The starting design is a 115-residue nanobody (VHH) modelled against thioredoxin from Salibacterium salarium. It lies across a largely helical face of the target and an adjoining loop, using all three CDRs and part of its framework. Every structure and every statement about binding here comes from computational prediction, not measurement. Residues are numbered sequentially along each chain, without an antibody numbering scheme.

Target sequence: MNEIDSDGFKNQSQGSTAVVFFYTPLCGTCKLAQQMMEHVEKIYDGFLFYKANINQVPDVAKKEKIESVPCLKLYKNGQVMETIYAFHSIPSLLKKLHPSLKQFIKTNK

Starting nanobody sequence: QVQLVESGGGLVQAGGSLRLSCAASGFSFEEGLIAWYRQAPGKEREWVAAIVQLFDLTYYADSVKGRFTISRDNAKNTVYLQMNSLKPEDTAVYYCYVLFYSPYWGQGTQVTVSA

The nanobody's Tyr37 and Tyr59 both hydrogen-bond to target His39, and its Leu33 and Trp47 pack against that histidine. In CDR2, Phe55 rests on target Pro91, Leu94, Lys95 and His98. In CDR3, Leu99 meets target Met36, and Tyr101 makes a backbone-to-backbone hydrogen bond with target His88. At the periphery, the backbone of nanobody Glu31 bonds to target Ser89, and framework Lys65 lies against target Lys109. Each variant is built on and compared with the template, the best design up to that point, which is initially the starting design.

The edit p.Tyr59Trp is predicted to weaken binding. Like the tyrosine, the CDR2 tryptophan packs on target Lys42 and Ile43, but it makes no hydrogen bond to target His39. Nanobody Trp47 also loses His39, and Phe55 loses target Pro91. New contacts from nanobody Leu54 and Leu57 to target Lys95 and His98, respectively, apparently do not compensate.

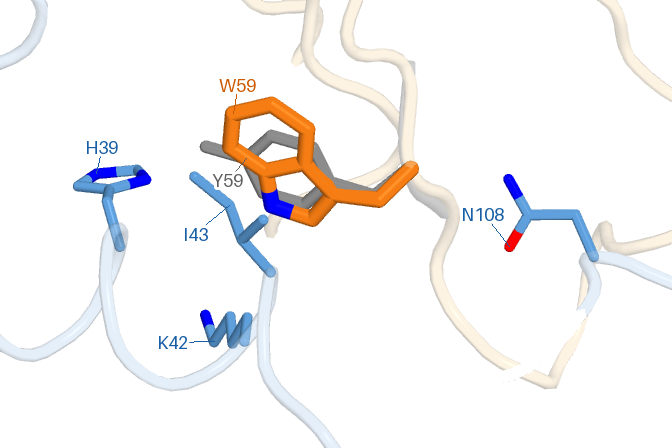
Close-up of p.Tyr59Trp near target His39, Lys42 and Ile43, with the old side chain gray, the new one orange and target residues blue. Each close-up shows one of several predicted models, with close polar atoms joined by dashes; some don't hold up in repeat predictions, and the text doesn't count them.

With p.Leu54Gly/p.Tyr59Phe, predicted binding is much weaker. Phenylalanine keeps the packing on target Lys42 and Ile43 but has no hydroxyl to offer target His39, while glycine gives up the leucine's light touch on target Pro91 and Lys95. The Trp47 contact with target His39 and the Tyr101 bond to target His88 also disappear. The loss cannot be apportioned between the two edits.

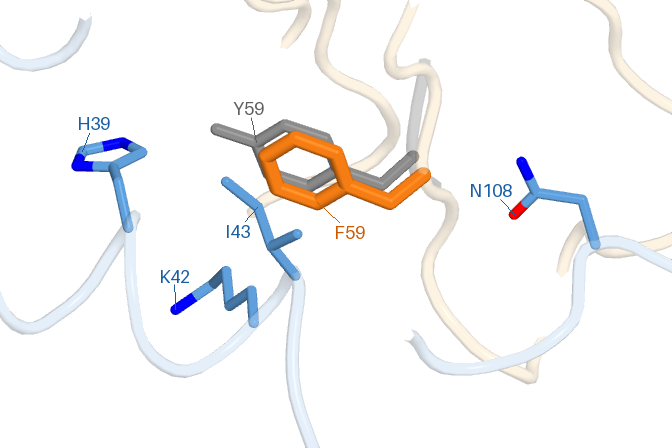
The p.Tyr59Phe edit, shown with target His39, Lys42 and Ile43.

The p.Leu33Ile variant is predicted to bind far more weakly. Either side chain at this CDR1 position packs on target His39 and Ile90, yet nanobody Trp47 again loses His39 and Tyr101 loses its backbone bond. Isoleucine branches closer to the backbone than leucine, and that change of shape may be enough to disturb how the neighbouring residues sit.

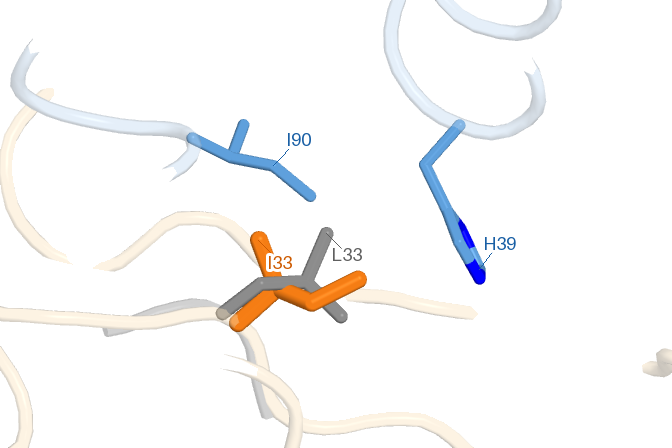
Target His39 and Ile90 beside the p.Leu33Ile edit.

Substituting p.Tyr59Leu is predicted to be strongly deleterious. The model no longer places the nanobody with confidence, so no new contacts can be described. Leucine has neither the tyrosine's length nor a polar group, and presumably cannot cover target Lys42 and Ile43 while also engaging target His39.

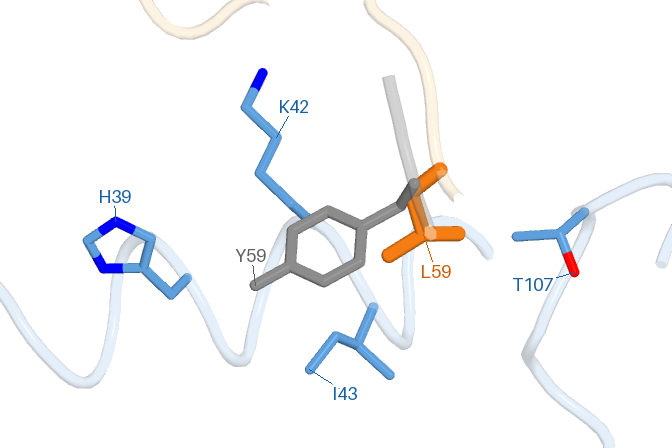
The p.Tyr59Leu edit in relation to target His39, Lys42 and Ile43.

Predicted binding is also much weaker with p.Tyr97Gly, and the pose becomes uncertain. This tyrosine, at the base of CDR3, only grazes target Gln35 and His39, so its direct contacts do not explain the effect. The ring may instead support the loop, which glycine would leave more flexible.

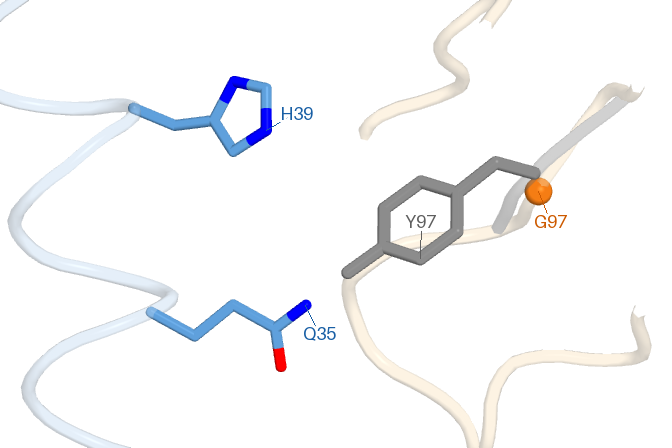
The p.Tyr97Gly variant overlaid on the template's pose, with target Gln35 and His39.

The edit p.Phe55Ile is predicted to be very harmful, and no reliable complex emerges. In the template, the phenylalanine spreads over target Pro91, Leu94, Lys95 and His98. Isoleucine is also hydrophobic but smaller and branched, which suggests that this helical surface needs a broad, flat ring.

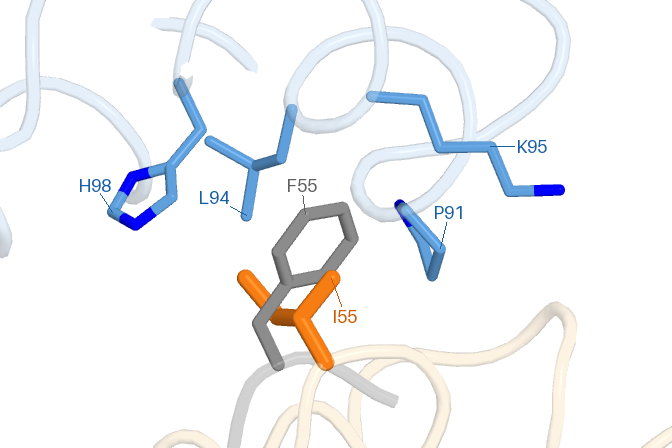
Position 55 in p.Phe55Ile, with target Pro91, Leu94, Lys95 and His98.

For p.Ser102Gly, predicted binding is far weaker and the binding mode is unresolved. The CDR3 serine makes only marginal contact with target Leu32, too little to account for the result. An altered loop conformation is one possible cause.

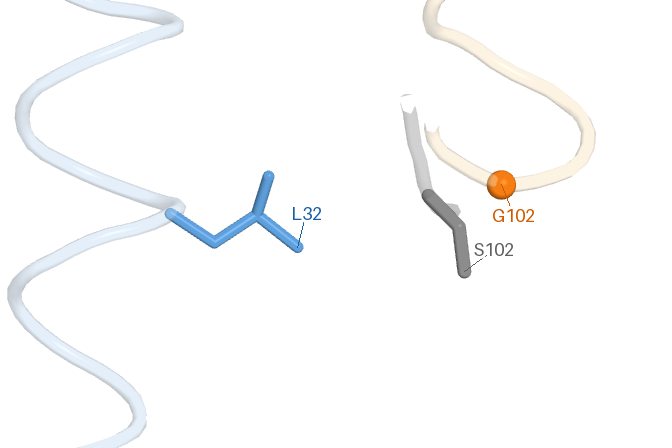
Target Leu32 and the p.Ser102Gly variant, superimposed on the template's pose.

The pair p.Phe100Leu/p.Tyr101Asp is predicted to strengthen binding, and this variant becomes the template. Leu100 lightly touches target His88 and Ser89, as the phenylalanine did, and now also target Met36. Asp101 merely skims target Leu32 and His88, giving up the tyrosine's packing and backbone bond with His88. These contacts do not explain the gain. Shedding two bulky rings may let CDR3 settle more easily, but neither edit can be credited alone.

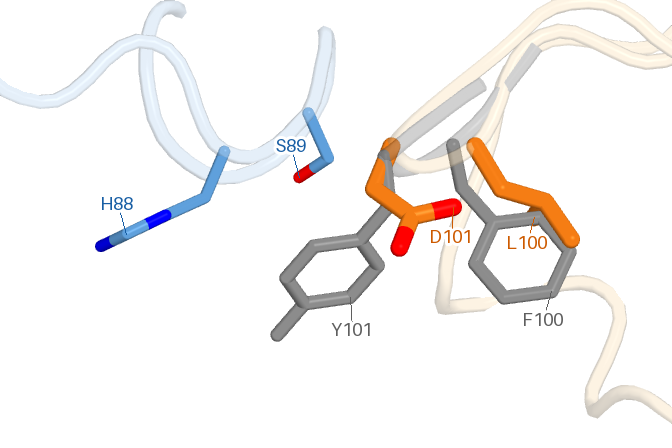
The p.Phe100Leu/p.Tyr101Asp edits next to target His88 and Ser89.

On this template, p.Val52Thr is predicted to weaken binding sharply, leaving no dependable pose. The CDR2 valine packs against target Ile90. Threonine is nearly the same shape but replaces a methyl with a hydroxyl, and the likely cost is a polar group placed on a hydrophobic surface without a hydrogen-bond partner.

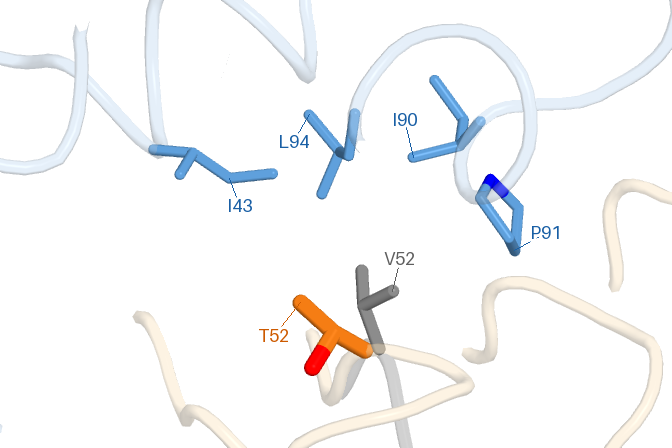
The p.Val52Thr variant laid onto the template's pose, with target Ile43, Ile90, Pro91 and Leu94.

The double edit p.Gly32Tyr/p.Leu54Lys is predicted to be highly deleterious. Both original residues sit at the edge of target Pro91, with Leu54 also near target Lys95, and the variant cannot be positioned reliably. A tyrosine may not fit where CDR1 had no side chain, and a lysine may be repelled by target Lys95. Either or both could be responsible.

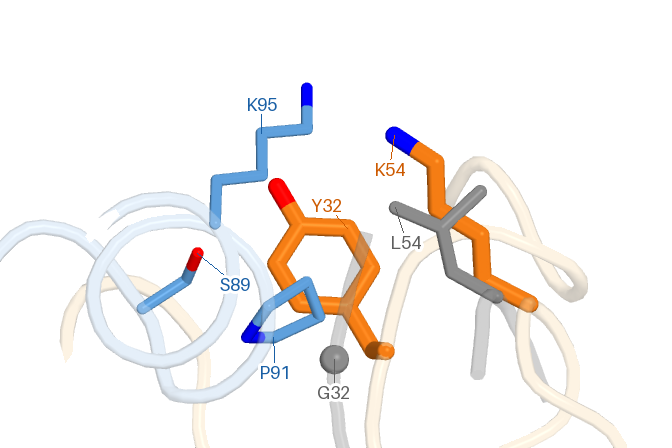
An overlay of p.Gly32Tyr/p.Leu54Lys on the template's pose, showing target Ser89, Pro91 and Lys95.

The p.Phe55Tyr variant is predicted to bind more tightly and replaces the template, retaining Leu100 and Asp101. The tyrosine keeps target Leu94 and His98, while packing on target Pro91 and Lys95 passes to nanobody Leu54. Nanobody Leu57 also gains target Ile43. No hydrogen bond to the target appears for the added hydroxyl, so the benefit plausibly comes from a reseating of CDR2 that spreads the packing over more residues.

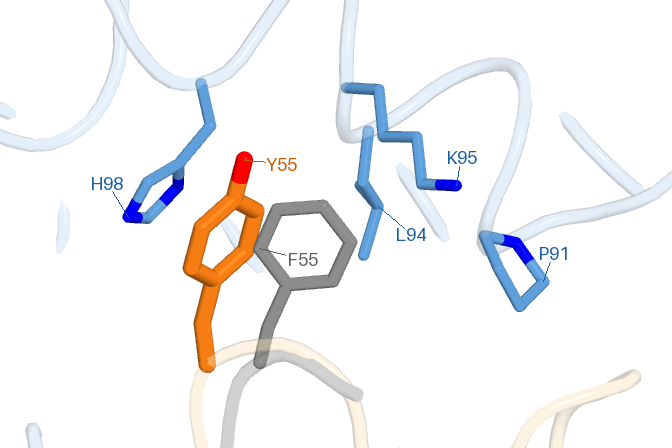
The p.Phe55Tyr edit against target Pro91, Leu94, Lys95 and His98.

The edit p.Asp101Ser is predicted to be neutral, and Asp101 is kept. Both side chains only brush target Leu32, Met36 and His88. The negative charge therefore seems dispensable, and is unlikely to be the source of the earlier gain in CDR3.

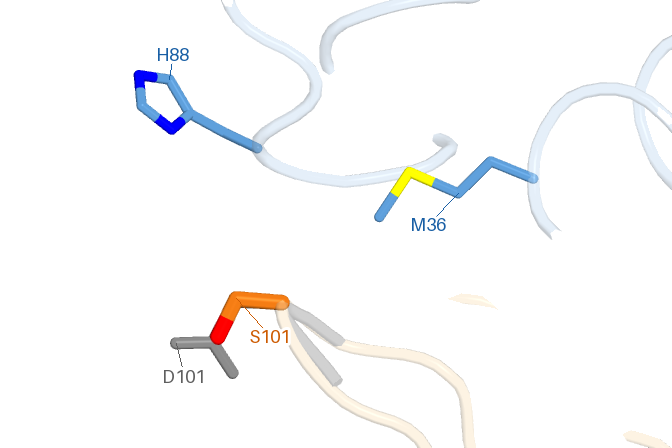
Target Met36 and His88 alongside p.Asp101Ser.

With p.Tyr97Thr, predicted binding is much weaker and the model finds no convincing placement. The tyrosine still has only slight contact with target Gln35 and His39. Threonine restores a side chain and a hydroxyl relative to glycine but has the same effect, consistent with a structural role for the large ring.

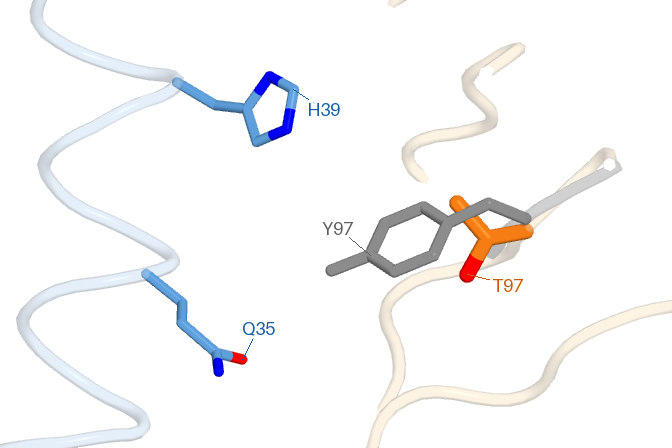
The p.Tyr97Thr variant superimposed on the template's pose, near target Gln35 and His39.

The combination p.Val52Ile/p.Leu54Met is predicted to be very harmful. Val52, which in this template only grazes target Ile43, Ile90 and Leu94, becomes an isoleucine that packs on Leu94. Met54 keeps target Pro91 but exchanges target Lys95 for Leu94. Nanobody Leu99 meanwhile loses target Ile90 and gains target Gln35. Two side chains converging on Leu94 may shift the nanobody, though their separate effects are unknown.

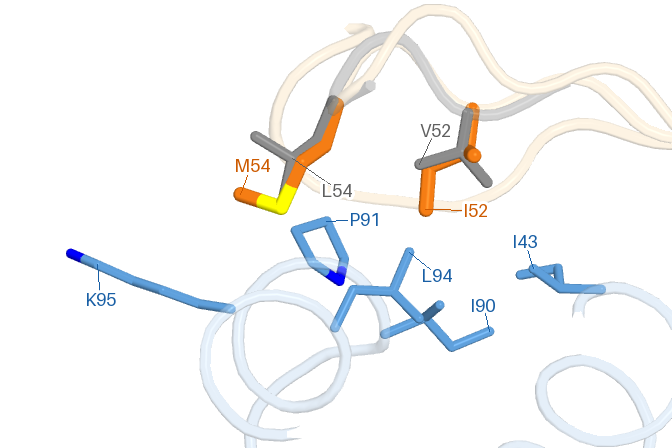
The p.Val52Ile/p.Leu54Met edits among target Ile43, Ile90, Pro91, Leu94 and Lys95.

The p.Tyr55Arg/p.Ser102Tyr variant is predicted to bind far more weakly, with no trustworthy pose. Arginine removes the ring from target Leu94 and His98 and brings a positive charge close to target Lys95. Tyrosine adds considerable bulk where the serine scarcely reached target Leu32. Both positions have proved sensitive on their own, so the effect is assigned to neither.

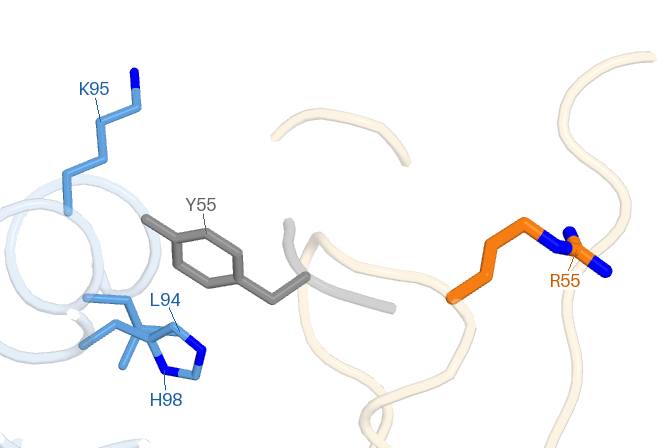
The p.Tyr55Arg edit with its variant laid onto the template's pose, showing target Leu94, Lys95 and His98.

The edit p.Pro103His is predicted to weaken binding greatly. Histidine packs on target Leu32 and Gln35, which the proline hardly touches, so the contacts alone would suggest an improvement. Proline restricts the backbone, and that restraint on CDR3 may be worth more than the added packing.

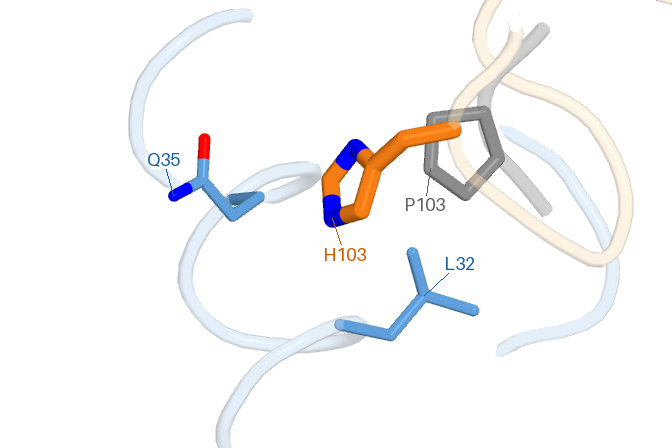
Target Leu32 and Gln35 beside p.Pro103His.

Predicted binding is weaker with p.Tyr59Lys. The lysine keeps target Ile43 and forms a salt bridge with target Asp45, but loses the packing on target Lys42 and the hydrogen bond to target His39. Nanobody Trp47 loses His39 too, as it does with tryptophan or phenylalanine at position 59. Although nanobody Val52, Tyr97 and Leu99 each gain a contact, the salt bridge appears to be a poor exchange for the tyrosine's interactions.

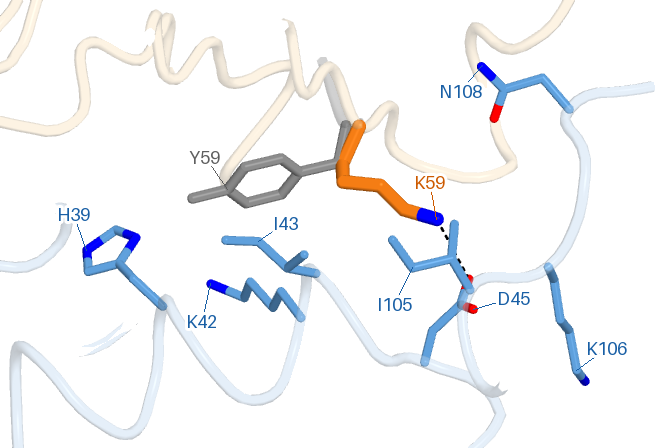
The p.Tyr59Lys edit, with target His39, Lys42, Ile43 and Asp45 among the residues drawn.

The edit p.Leu99Ile is predicted to be deleterious. Isoleucine retains the leucine's packing on target Met36 and Ile90 and adds target Leu32 and Gln35. Lost contacts therefore do not explain the outcome, and branching near the backbone may simply suit this part of CDR3 less well.

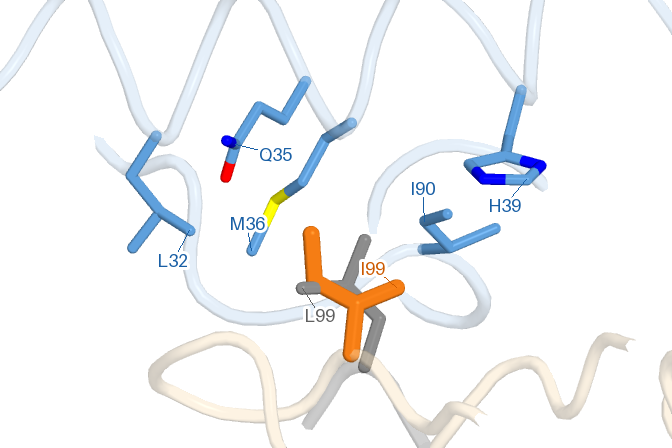
Position 99 in p.Leu99Ile, surrounded by target Leu32, Gln35, Met36, His39 and Ile90.

The p.Leu54Ile variant is predicted to bind more weakly. The isoleucine keeps target Pro91 and Lys95 and reaches target Leu94, on which nanobody Val52 now packs as well. As with p.Val52Ile/p.Leu54Met, extra contact at Leu94 accompanies a poorer prediction, possibly because it crowds a site already occupied by nanobody Tyr55.

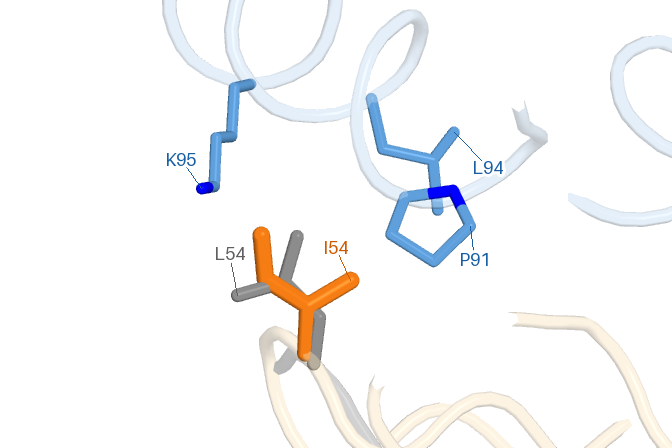
The p.Leu54Ile edit facing target Pro91, Leu94 and Lys95.

The best design overall is p.Phe55Tyr/p.Phe100Leu/p.Tyr101Asp. It is predicted to bind more tightly than the starting design, and its interface is modelled with confidence.

Final nanobody sequence: QVQLVESGGGLVQAGGSLRLSCAASGFSFEEGLIAWYRQAPGKEREWVAAIVQLYDLTYYADSVKGRFTISRDNAKNTVYLQMNSLKPEDTAVYYCYVLLDSPYWGQGTQVTVSA

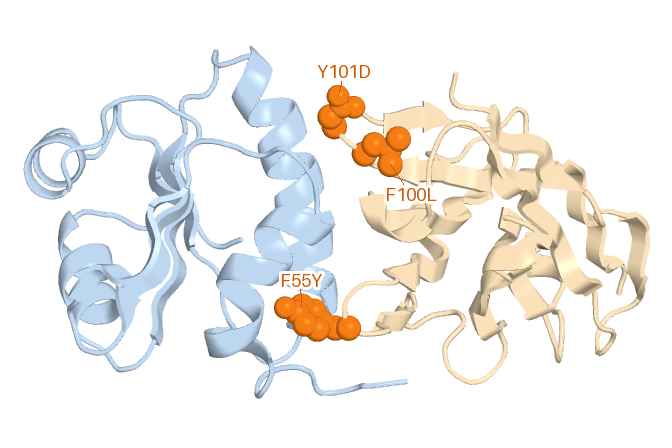
The whole final complex, with the target pale blue, the nanobody pale orange and the side chains that differ from the start as orange spheres.

The predictions favor a binder that holds two helical patches on this target. The first centres on target His39, which receives hydrogen bonds from nanobody Tyr37 and Tyr59 and packing from Leu33 and Trp47. Tyrosine is the preferred residue tested at position 59, where it also covers target Lys42 and Ile43, assisted on Ile43 by Leu57. The second patch runs from target Ile90 to His98. It favors an aromatic ring at nanobody position 55, with tyrosine ahead of phenylalanine, over target Leu94 and His98, together with Leu54 on target Pro91 and Lys95 and a small nonpolar valine at position 52. Nanobody Leu33 and Leu99 link the patches through target Ile90, with Leu99 also on target Met36.

Near target His88, the predictions favor nanobody Leu100 paired with a small polar residue at 101, either aspartate or serine, over the original two aromatic rings. They argue against isoleucine in place of leucine at nanobody positions 33, 54 and 99, against a polar residue at 52 and, less certainly, against positive charge near target Lys95. They also favor retaining nanobody Tyr97, Ser102 and Pro103, which touch the target little but may shape CDR3. Added contact alone is a poor guide on this surface, since several variants that gain it are predicted to bind more weakly.